Designing a nanobody against LolA

The target is the outer membrane lipoprotein carrier protein LolA from Bacteriovoracales.

Target sequence: MKKLLPILMISNMALGFVPRSFSTQYKQIVKNQLTGTPKESTGRFDYEYPGKLRLEQKGSDALVYVTNEKTTWISRDGFMPGDPAEIIIHKGSDKGLSNFFDLLKNGLKSNKNYKVKDGDNYSVLVFSETSVKSTGVVETKLTFKKGKKEFSNITSIDINYADGKVVKLELSNVKNESFQAKHFILNVPKNANVSYQ

Starting nanobody, numbered sequentially like the target: EVQLVESGGGLVQPGGSLRLSCAASGFNLIDQGDGWFRQAPGQEREFVAAISLRTGAADYSDSAEGRFTISRDNAKNTVYLQMNSLKPEDTGVYFCARELLIFYPFDEVVWGQGTQVTVSS

Folding the sequences together gives this model.
Amino acid sequence: MKKLLPILMISNMALGFVPRSFSTQYKQIVKNQLTGTPKESTGRFDYEYPGKLRLEQKGSDALVYVTNEKTTWISRDGFMPGDPAEIIIHKGSDKGLSNFFDLLKNGLKSNKNYKVKDGDNYSVLVFSETSVKSTGVVETKLTFKKGKKEFSNITSIDINYADGKVVKLELSNVKNESFQAKHFILNVPKNANVSYQ
Amino acid sequence: EVQLVESGGGLVQPGGSLRLSCAASGFNLIDQGDGWFRQAPGQEREFVAAISLRTGAADYSDSAEGRFTISRDNAKNTVYLQMNSLKPEDTGVYFCARELLIFYPFDEVVWGQGTQVTVSS
């Protein structure tokens, strides 16, 4: 029984600031890189620690983005109706949004990855030099509904990247969920046009 | 591996017309839109026109509005800039650009090498 004490502590760590796995609807607001005007994208994504994310973007810019510790897929329908799906397969884990949520599990207390500056209904995370090098993220502002600063109360996440890009994510309908491992693998149709990168 | 090659530049008298082409090669699955930019000697690169791949909506700078038309031939994977009523201040190197996926970290802009446009008597 003494060797089970670390297992109990691991169970305790699964109740961190970010749920081990969750689903959400999102709106992403970014600067159009050609015109400089705001551009919105909407959809849903599912996350599971570590490094697993499935994102499904809707509308005219629809795509499916799937990443895990081994592989990243980006899939779009063909440009014309009836065209085969177009799929990019990238070897290795994506270090972007899934990695951001991996780090965010450390919560709203300063740690080796970021320092926390609190405000009334927001927290600002200022990333360490080491974390900037590994993630590209310099600063993040988490905005909360009035009340307790917990993950389910986040209304928006503003992400400032080292290259000057700014991404705003608005989250809604955050739900704690469990997923099968196959959920973070993209099923590639036989007739798809596949590019490896 | 997306590569952009501009063509159609040259010397033209004020009031004349040119049609620039930008042919894209390589894999461009995640293409979101195309743009034209220009740079006069000693100036910063400035926006001229952009077109959304999926919607076809076009945007123009104030100086281009009414005189230039951006268009795209999807079958040839080529974007065009029709430039009419050219003025000496339109002189510069014209670059095409392609915006790929706007989801970080895969959001990037790919640039061509440029084509010279000279408007003078």

All structures and binding outcomes here are computed predictions, not laboratory measurements.

1. Problem: Binder Glu99, in CDR3, hydrogen-bonds to the backbone of target Gln33 and packs against Gln33 and Leu34. Does tyrosine in place of Glu99 leave binding better or worse than in the starting design, our incumbent? Solution: Worse, by prediction, so the incumbent stays. The variant cannot be placed reliably, but losing the backbone hydrogen bond is a plausible cause.

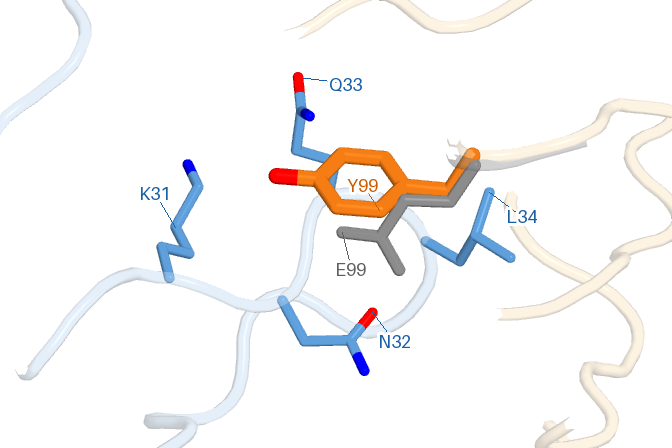
Tyrosine (orange) in place of Glu99 (gray), overlaid on the incumbent's pose, with target Gln33 and Leu34 (blue). In every panel, a dashed line is a polar contact in that particular model; some don't hold up in repeat predictions, and the text doesn't count them.

2. Problem: Binder Val109, in CDR3, also rests against target Gln33 and Leu34. Does serine in place of Val109 undermine what the incumbent does well? Solution: Yes, it undermines predicted binding. No dependable pose emerges; small, polar serine probably covers the target's leucine poorly.

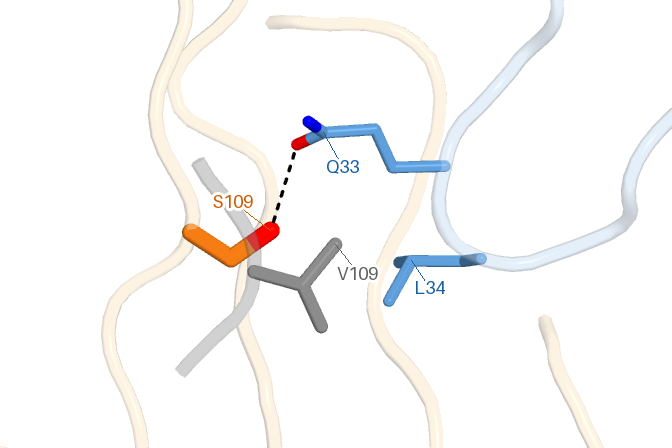
Serine in place of Val109, with target Gln33 and Leu34.

3. Problem: Binder Leu101, in CDR3, lies against target Leu63 and Ile74. Does serine in place of Leu101 strengthen binding? Solution: No, predicted binding gets weaker. The new contacts are uncertain, but these two greasy target residues likely need a hydrophobic partner with more reach than serine.

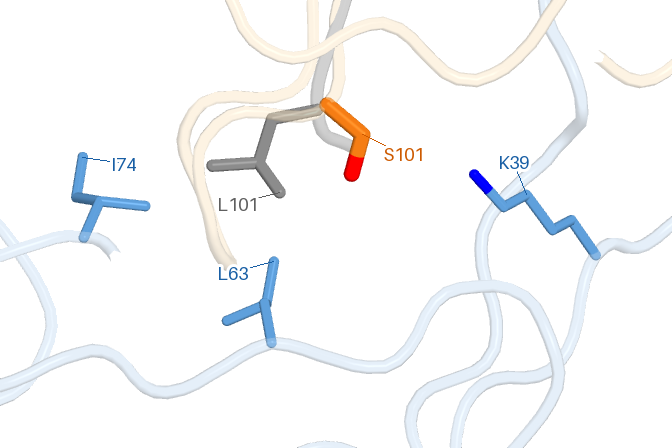
Serine in place of Leu101, with target Leu63 and Ile74.

4. Problem: Binder Ile30, in CDR1, contacts target Ile88. Tell me whether asparagine in place of Ile30 makes binding better or worse. Solution: Worse, as modelled, with no trustworthy pose. Asparagine is similar in size, which suggests that its polar amide is what suits the target's isoleucine poorly.

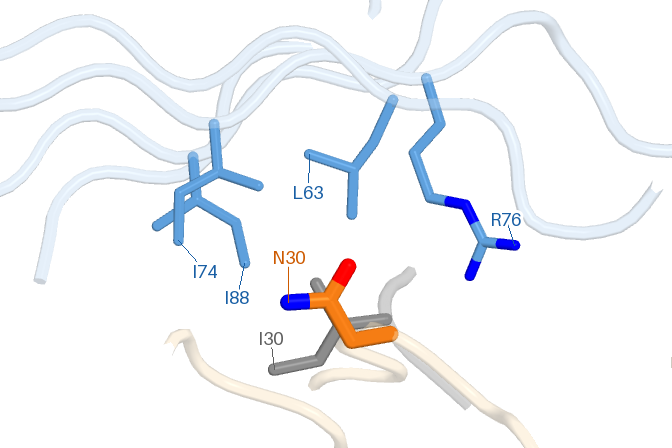
Asparagine in place of Ile30, overlaid on the incumbent's pose, with target Ile74 and Ile88.

5. Problem: Binder Phe106, in CDR3, nestles among target Tyr65, Thr72, Ile74 and Asp94. Does methionine in place of Phe106 undermine the incumbent's hold? Solution: Yes, it is predicted to. The arrangement is unresolved; methionine is still hydrophobic, but a flexible chain may fill this site less well than a flat ring.

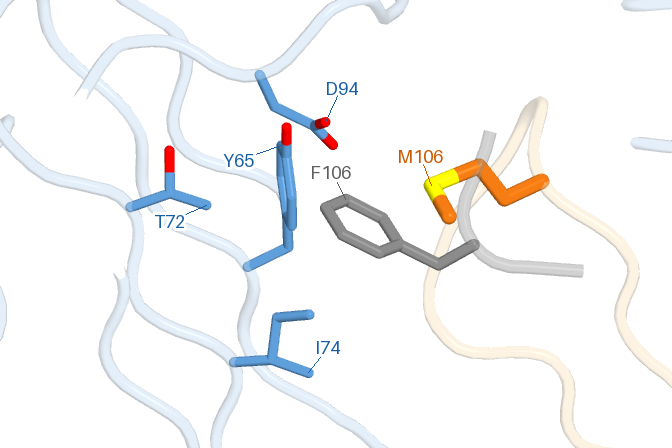
Methionine in place of Phe106, with target Tyr65, Thr72, Ile74 and Asp94.

6. Problem: Binder Gly35, in CDR1, only grazes target Leu34. Does lysine in place of Gly35 strengthen binding? Solution: No, computed binding weakens, and the pose is uncertain. A long side chain may crowd the target's leucine, which already sits against binder Phe37, Phe47 and Ala50.

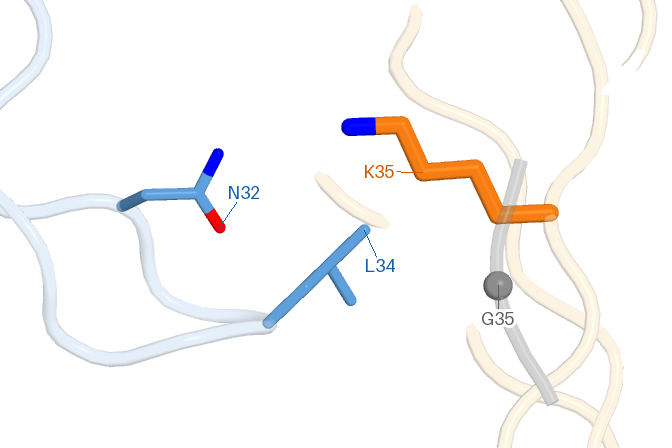
Lysine in place of Gly35, with target Asn32 and Leu34.

7. Problem: The incumbent still has Val109 against target Gln33 and Leu34. Is binding better or worse with histidine in place of Val109? Solution: Worse, the prediction says, without settling on a pose. Histidine is larger than valine and serine smaller, so their shared polarity may be the trouble.

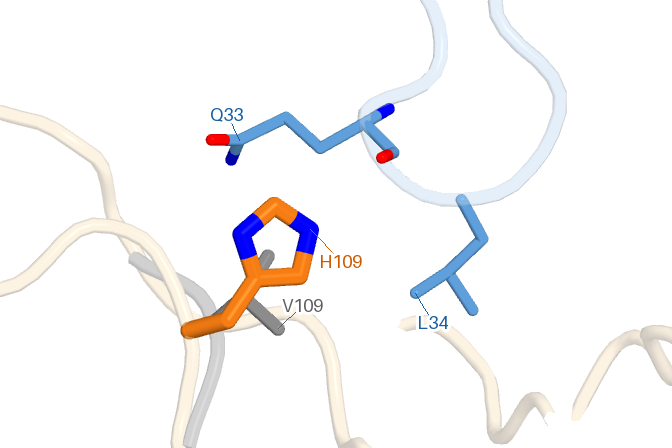
Histidine in place of Val109, overlaid on the incumbent's pose, with target Gln33 and Leu34.

8. Problem: Binder Glu108, in CDR3, just brushes target Gln33. Does arginine in place of Glu108 undermine the incumbent? Solution: Yes, modelled binding suffers. The faint original contact does not explain this, and the variant has no reliable pose. Reversing the charge may be unfavorable near the target's several lysines.

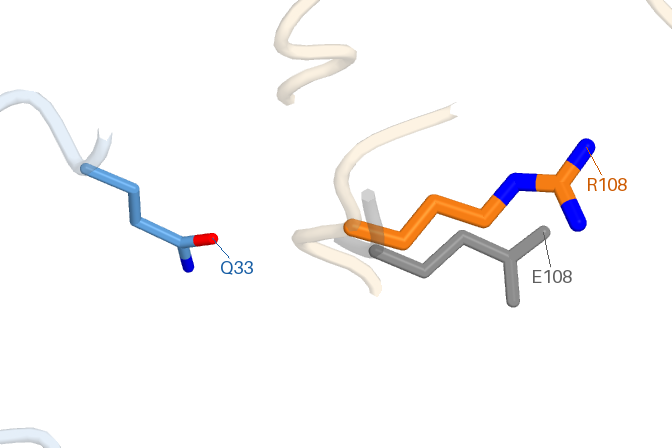
Arginine in place of Glu108, with target Gln33.

9. Problem: Binder Pro105, in CDR3, makes glancing contact with target Asp94 and Gly96. Does glycine in place of Pro105 strengthen binding? Solution: No, binding is expected to weaken. The new geometry is unclear, but exchanging rigid proline for flexible glycine could loosen the loop that presents the neighboring aromatic residues.

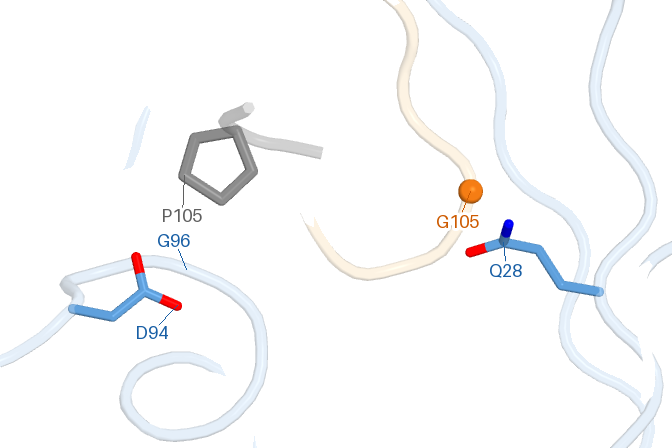
Glycine in place of Pro105, overlaid on the incumbent's pose, with target Asp94 and Gly96.

10. Problem: Binder Ile102, in CDR3, leans on target Val30 and Lys39. Tell me whether phenylalanine in place of Ile102 leaves binding better or worse. Solution: Neither; predicted binding looks about equal, and the mutation is not kept. The ring retains target Lys39 and trades Val30 for Asp61. Binder Asp107 gains a backbone hydrogen bond to target Gln33, while binder Arg54 leaves target Ser60. The gains and losses seem to cancel.

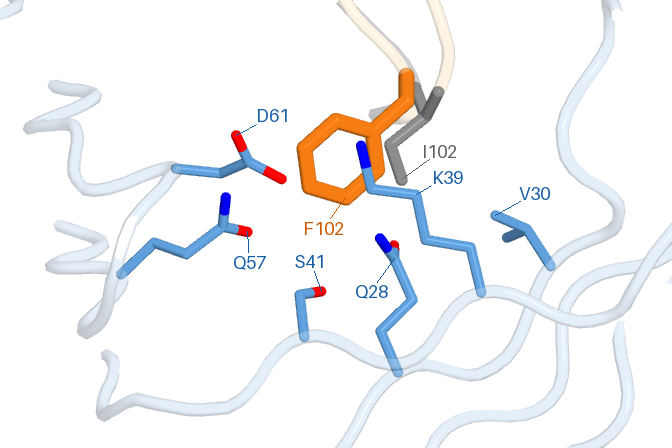
Phenylalanine in place of Ile102, with target Val30, Lys39 and Asp61.

11. Problem: Binder Gln32, in CDR1, hydrogen-bonds to target Lys39. Does proline in place of Gln32 undermine what the incumbent does well? Solution: Yes, computed binding declines, and no clear pose remains. Proline's side chain cannot make that bond, and its ring may also distort the loop.

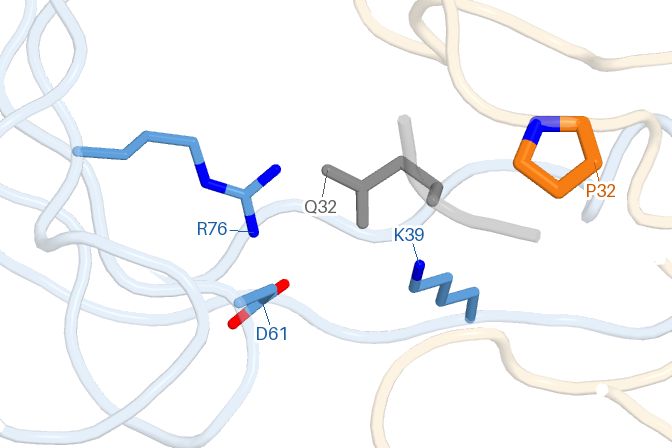
Proline in place of Gln32, overlaid on the incumbent's pose, with target Lys39.

12. Problem: Binder Ile30 still sits against target Ile88. Does glutamate in place of Ile30 strengthen binding? Solution: No, predicted binding gets weaker, leaving the contacts in doubt. As with asparagine, a hydrophobic contact is probably lost, and nearby target Glu86 might repel the added charge.

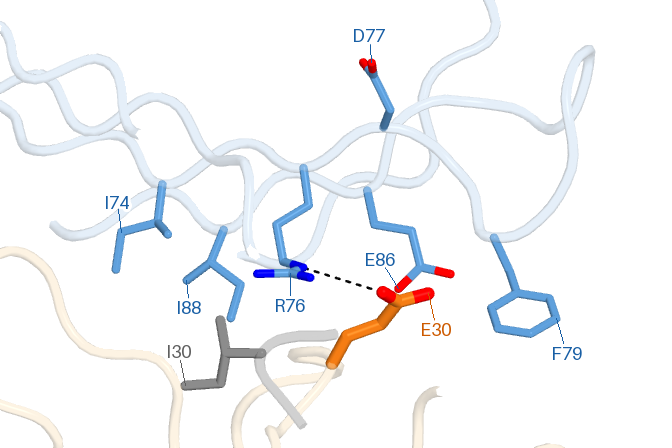
Glutamate in place of Ile30, with target Glu86 and Ile88.

13. Problem: Binder Glu99 retains its hydrogen bond to the backbone of target Gln33 and its packing with Gln33 and Leu34. Is binding better or worse with phenylalanine in place of Glu99? Solution: Worse, as computed, with no credible placement. Both aromatic replacements fare poorly, suggesting that a bulky ring cannot stand in for the hydrogen-bonding carboxylate.

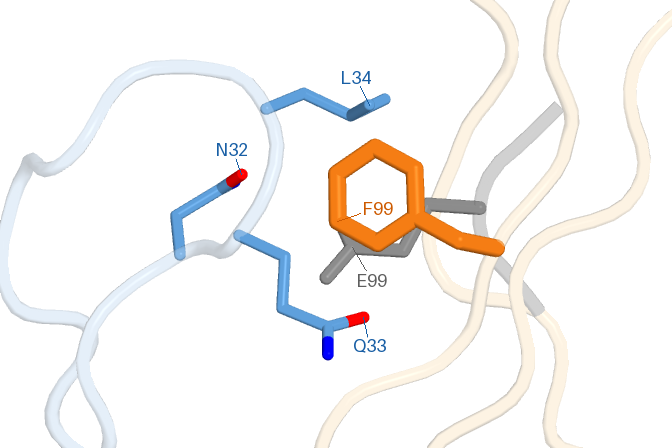
Phenylalanine in place of Glu99, with target Gln33 and Leu34.

14. Problem: Binder Asp107, in CDR3, packs against target Lys165 and forms a salt bridge with it. Does tyrosine in place of Asp107 undermine the incumbent? Solution: No, it builds on it with a large predicted gain, and this variant becomes the incumbent. The tyrosine only skims target Val30, Gln33, Lys39 and Lys165, but the pose shifts. Binder Tyr104 gains hydrogen bonds to target Tyr26 and Gln28 and packs against the latter. Binder Phe47, Ile102 and Phe103 lose their packing with target Leu34, Lys39 and Leu55, respectively. The benefit may come more from reseating the loop than from the tyrosine's own contacts.

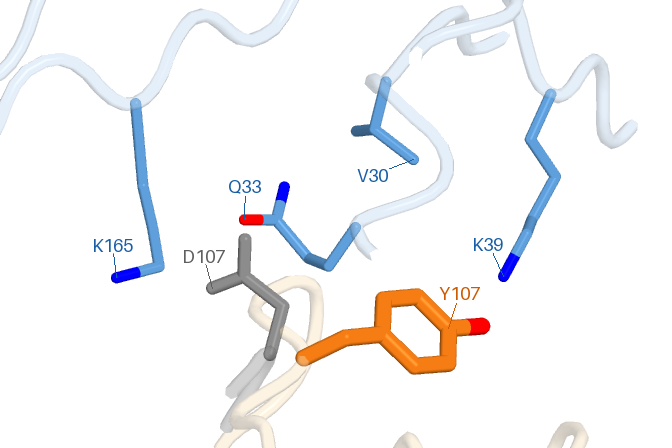
Tyrosine in place of Asp107, with target Val30, Gln33, Lys39 and Lys165.

15. Problem: In the new incumbent, Val109 still meets target Gln33 and Leu34. Does leucine in place of Val109 strengthen binding? Solution: Yes, it strengthens predicted binding and joins Tyr107 in the incumbent. Leucine keeps both partners, and binder Phe47 regains its contact with target Leu34. Unlike serine or histidine, leucine extends a purely aliphatic surface, which probably encloses the target's leucine more snugly.

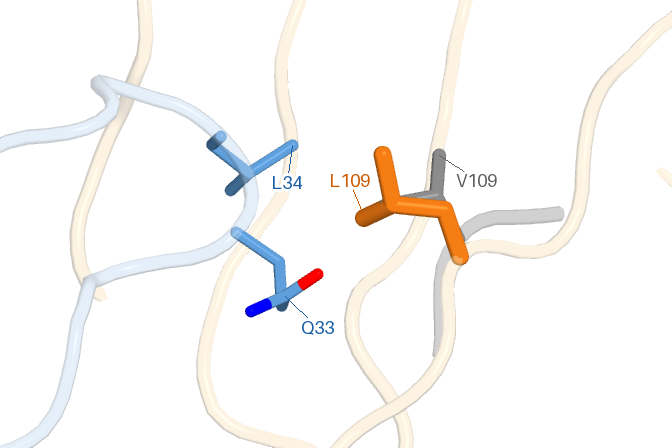
Leucine in place of Val109, with target Gln33 and Leu34.

16. Problem: Binder Tyr107 now lightly touches target Gln33, Leu63, Arg76 and Lys165. Tell me whether arginine in place of Tyr107 leaves binding better or worse. Solution: Far worse, by prediction, so tyrosine stays. Arginine makes a backbone hydrogen bond to target Lys165 but brings its positive charge close to target Lys39, and binder Pro105 loses its packing with target Gln28. Charge repulsion is the likely cost.

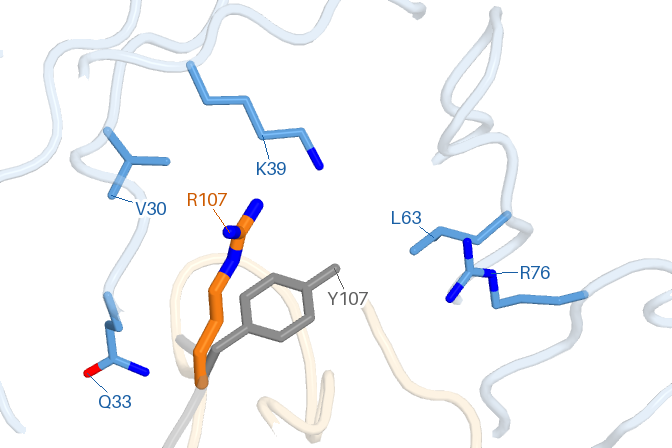
Arginine in place of Tyr107, with target Gln33, Lys39 and Arg76.

17. Problem: Binder Gly35 remains in faint contact with target Leu34. Does asparagine in place of Gly35 undermine the incumbent's hold? Solution: Yes, modelled binding falls sharply, and glycine stays. No pose can be trusted, but since lysine also hurt, there may be little room for a side chain here.

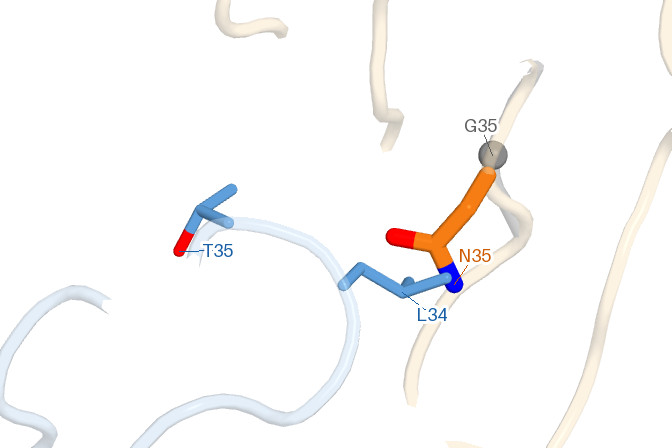
Asparagine in place of Gly35, overlaid on the incumbent's pose, with target Leu34 and Thr35.

18. Problem: Binder Tyr104, in CDR3, hydrogen-bonds to target Tyr26, Gln28 and Gln57, and has backbone hydrogen bonds with Tyr65 and Leu97. It also packs against target Gln28, Leu55, Gln57, Leu63, Tyr65 and Leu97. Does leucine in place of Tyr104 strengthen binding? Solution: Yes, predicted binding strengthens, and the mutation is kept. Leucine gives up the side-chain hydrogen bonds but retains both backbone bonds and the packing with target Leu55, Tyr65 and Leu97. Binder Glu99 gains a salt bridge to target Lys39 as binder Gln32 loses its packing there. Binder Phe103 picks up target Thr72, and binder Pro105 exchanges target Gln28 for Gly96. A smaller, nonpolar residue may suit this hydrophobic patch while letting its neighbors settle.

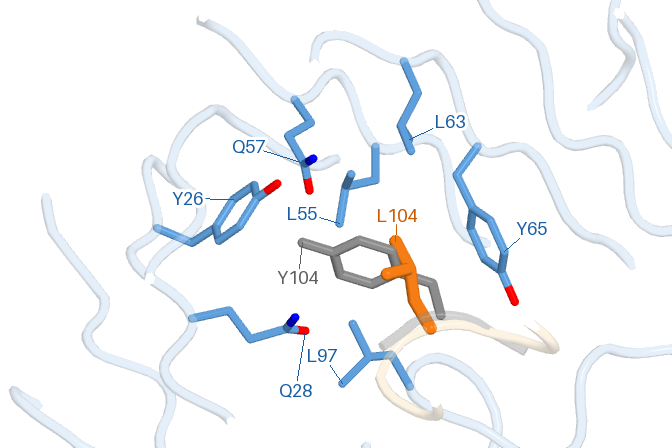
Leucine in place of Tyr104, with target Tyr26, Gln28, Leu55, Tyr65 and Leu97.

The best design overall carries Leu104, Tyr107 and Leu109, and is predicted to bind far better than the start, with a confidently modelled interface: EVQLVESGGGLVQPGGSLRLSCAASGFNLIDQGDGWFRQAPGQEREFVAAISLRTGAADYSDSAEGRFTISRDNAKNTVYLQMNSLKPEDTGVYFCARELLIFLPFYELVWGQGTQVTVSS

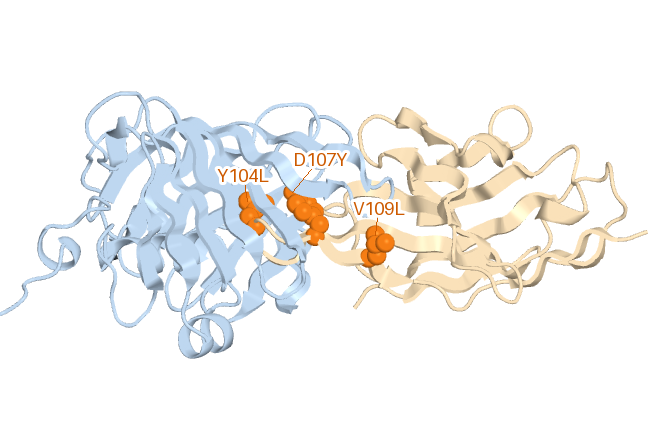
The final complex, with the target pale blue, the binder pale orange and the side chains that differ from the start as orange spheres.

The predictions favor a largely hydrophobic interface led by CDR3. Against the target's strands, they favor aliphatic binder residues: Leu104 at target Leu55 and Tyr65, Leu101 at target Ile74, and Ile30 at target Ile88. Around the target's Gln33 and Leu34 loop, they favor binder Leu109 for packing, Glu99 for bonding to the backbone and to target Lys39, and Gly35, apparently for space. At binder position 107, uncharged tyrosine is preferred to aspartate or arginine. Binder Gln32, Pro105 and Phe106 each outperform the one replacement tried, although those comparisons precede the shift in pose.

The predictions disfavor polar replacements at binder positions 30, 101 and 109, aromatic rings at 99, added bulk at 35, and positive charge at 107 or 108, near target Lys39 and Lys165.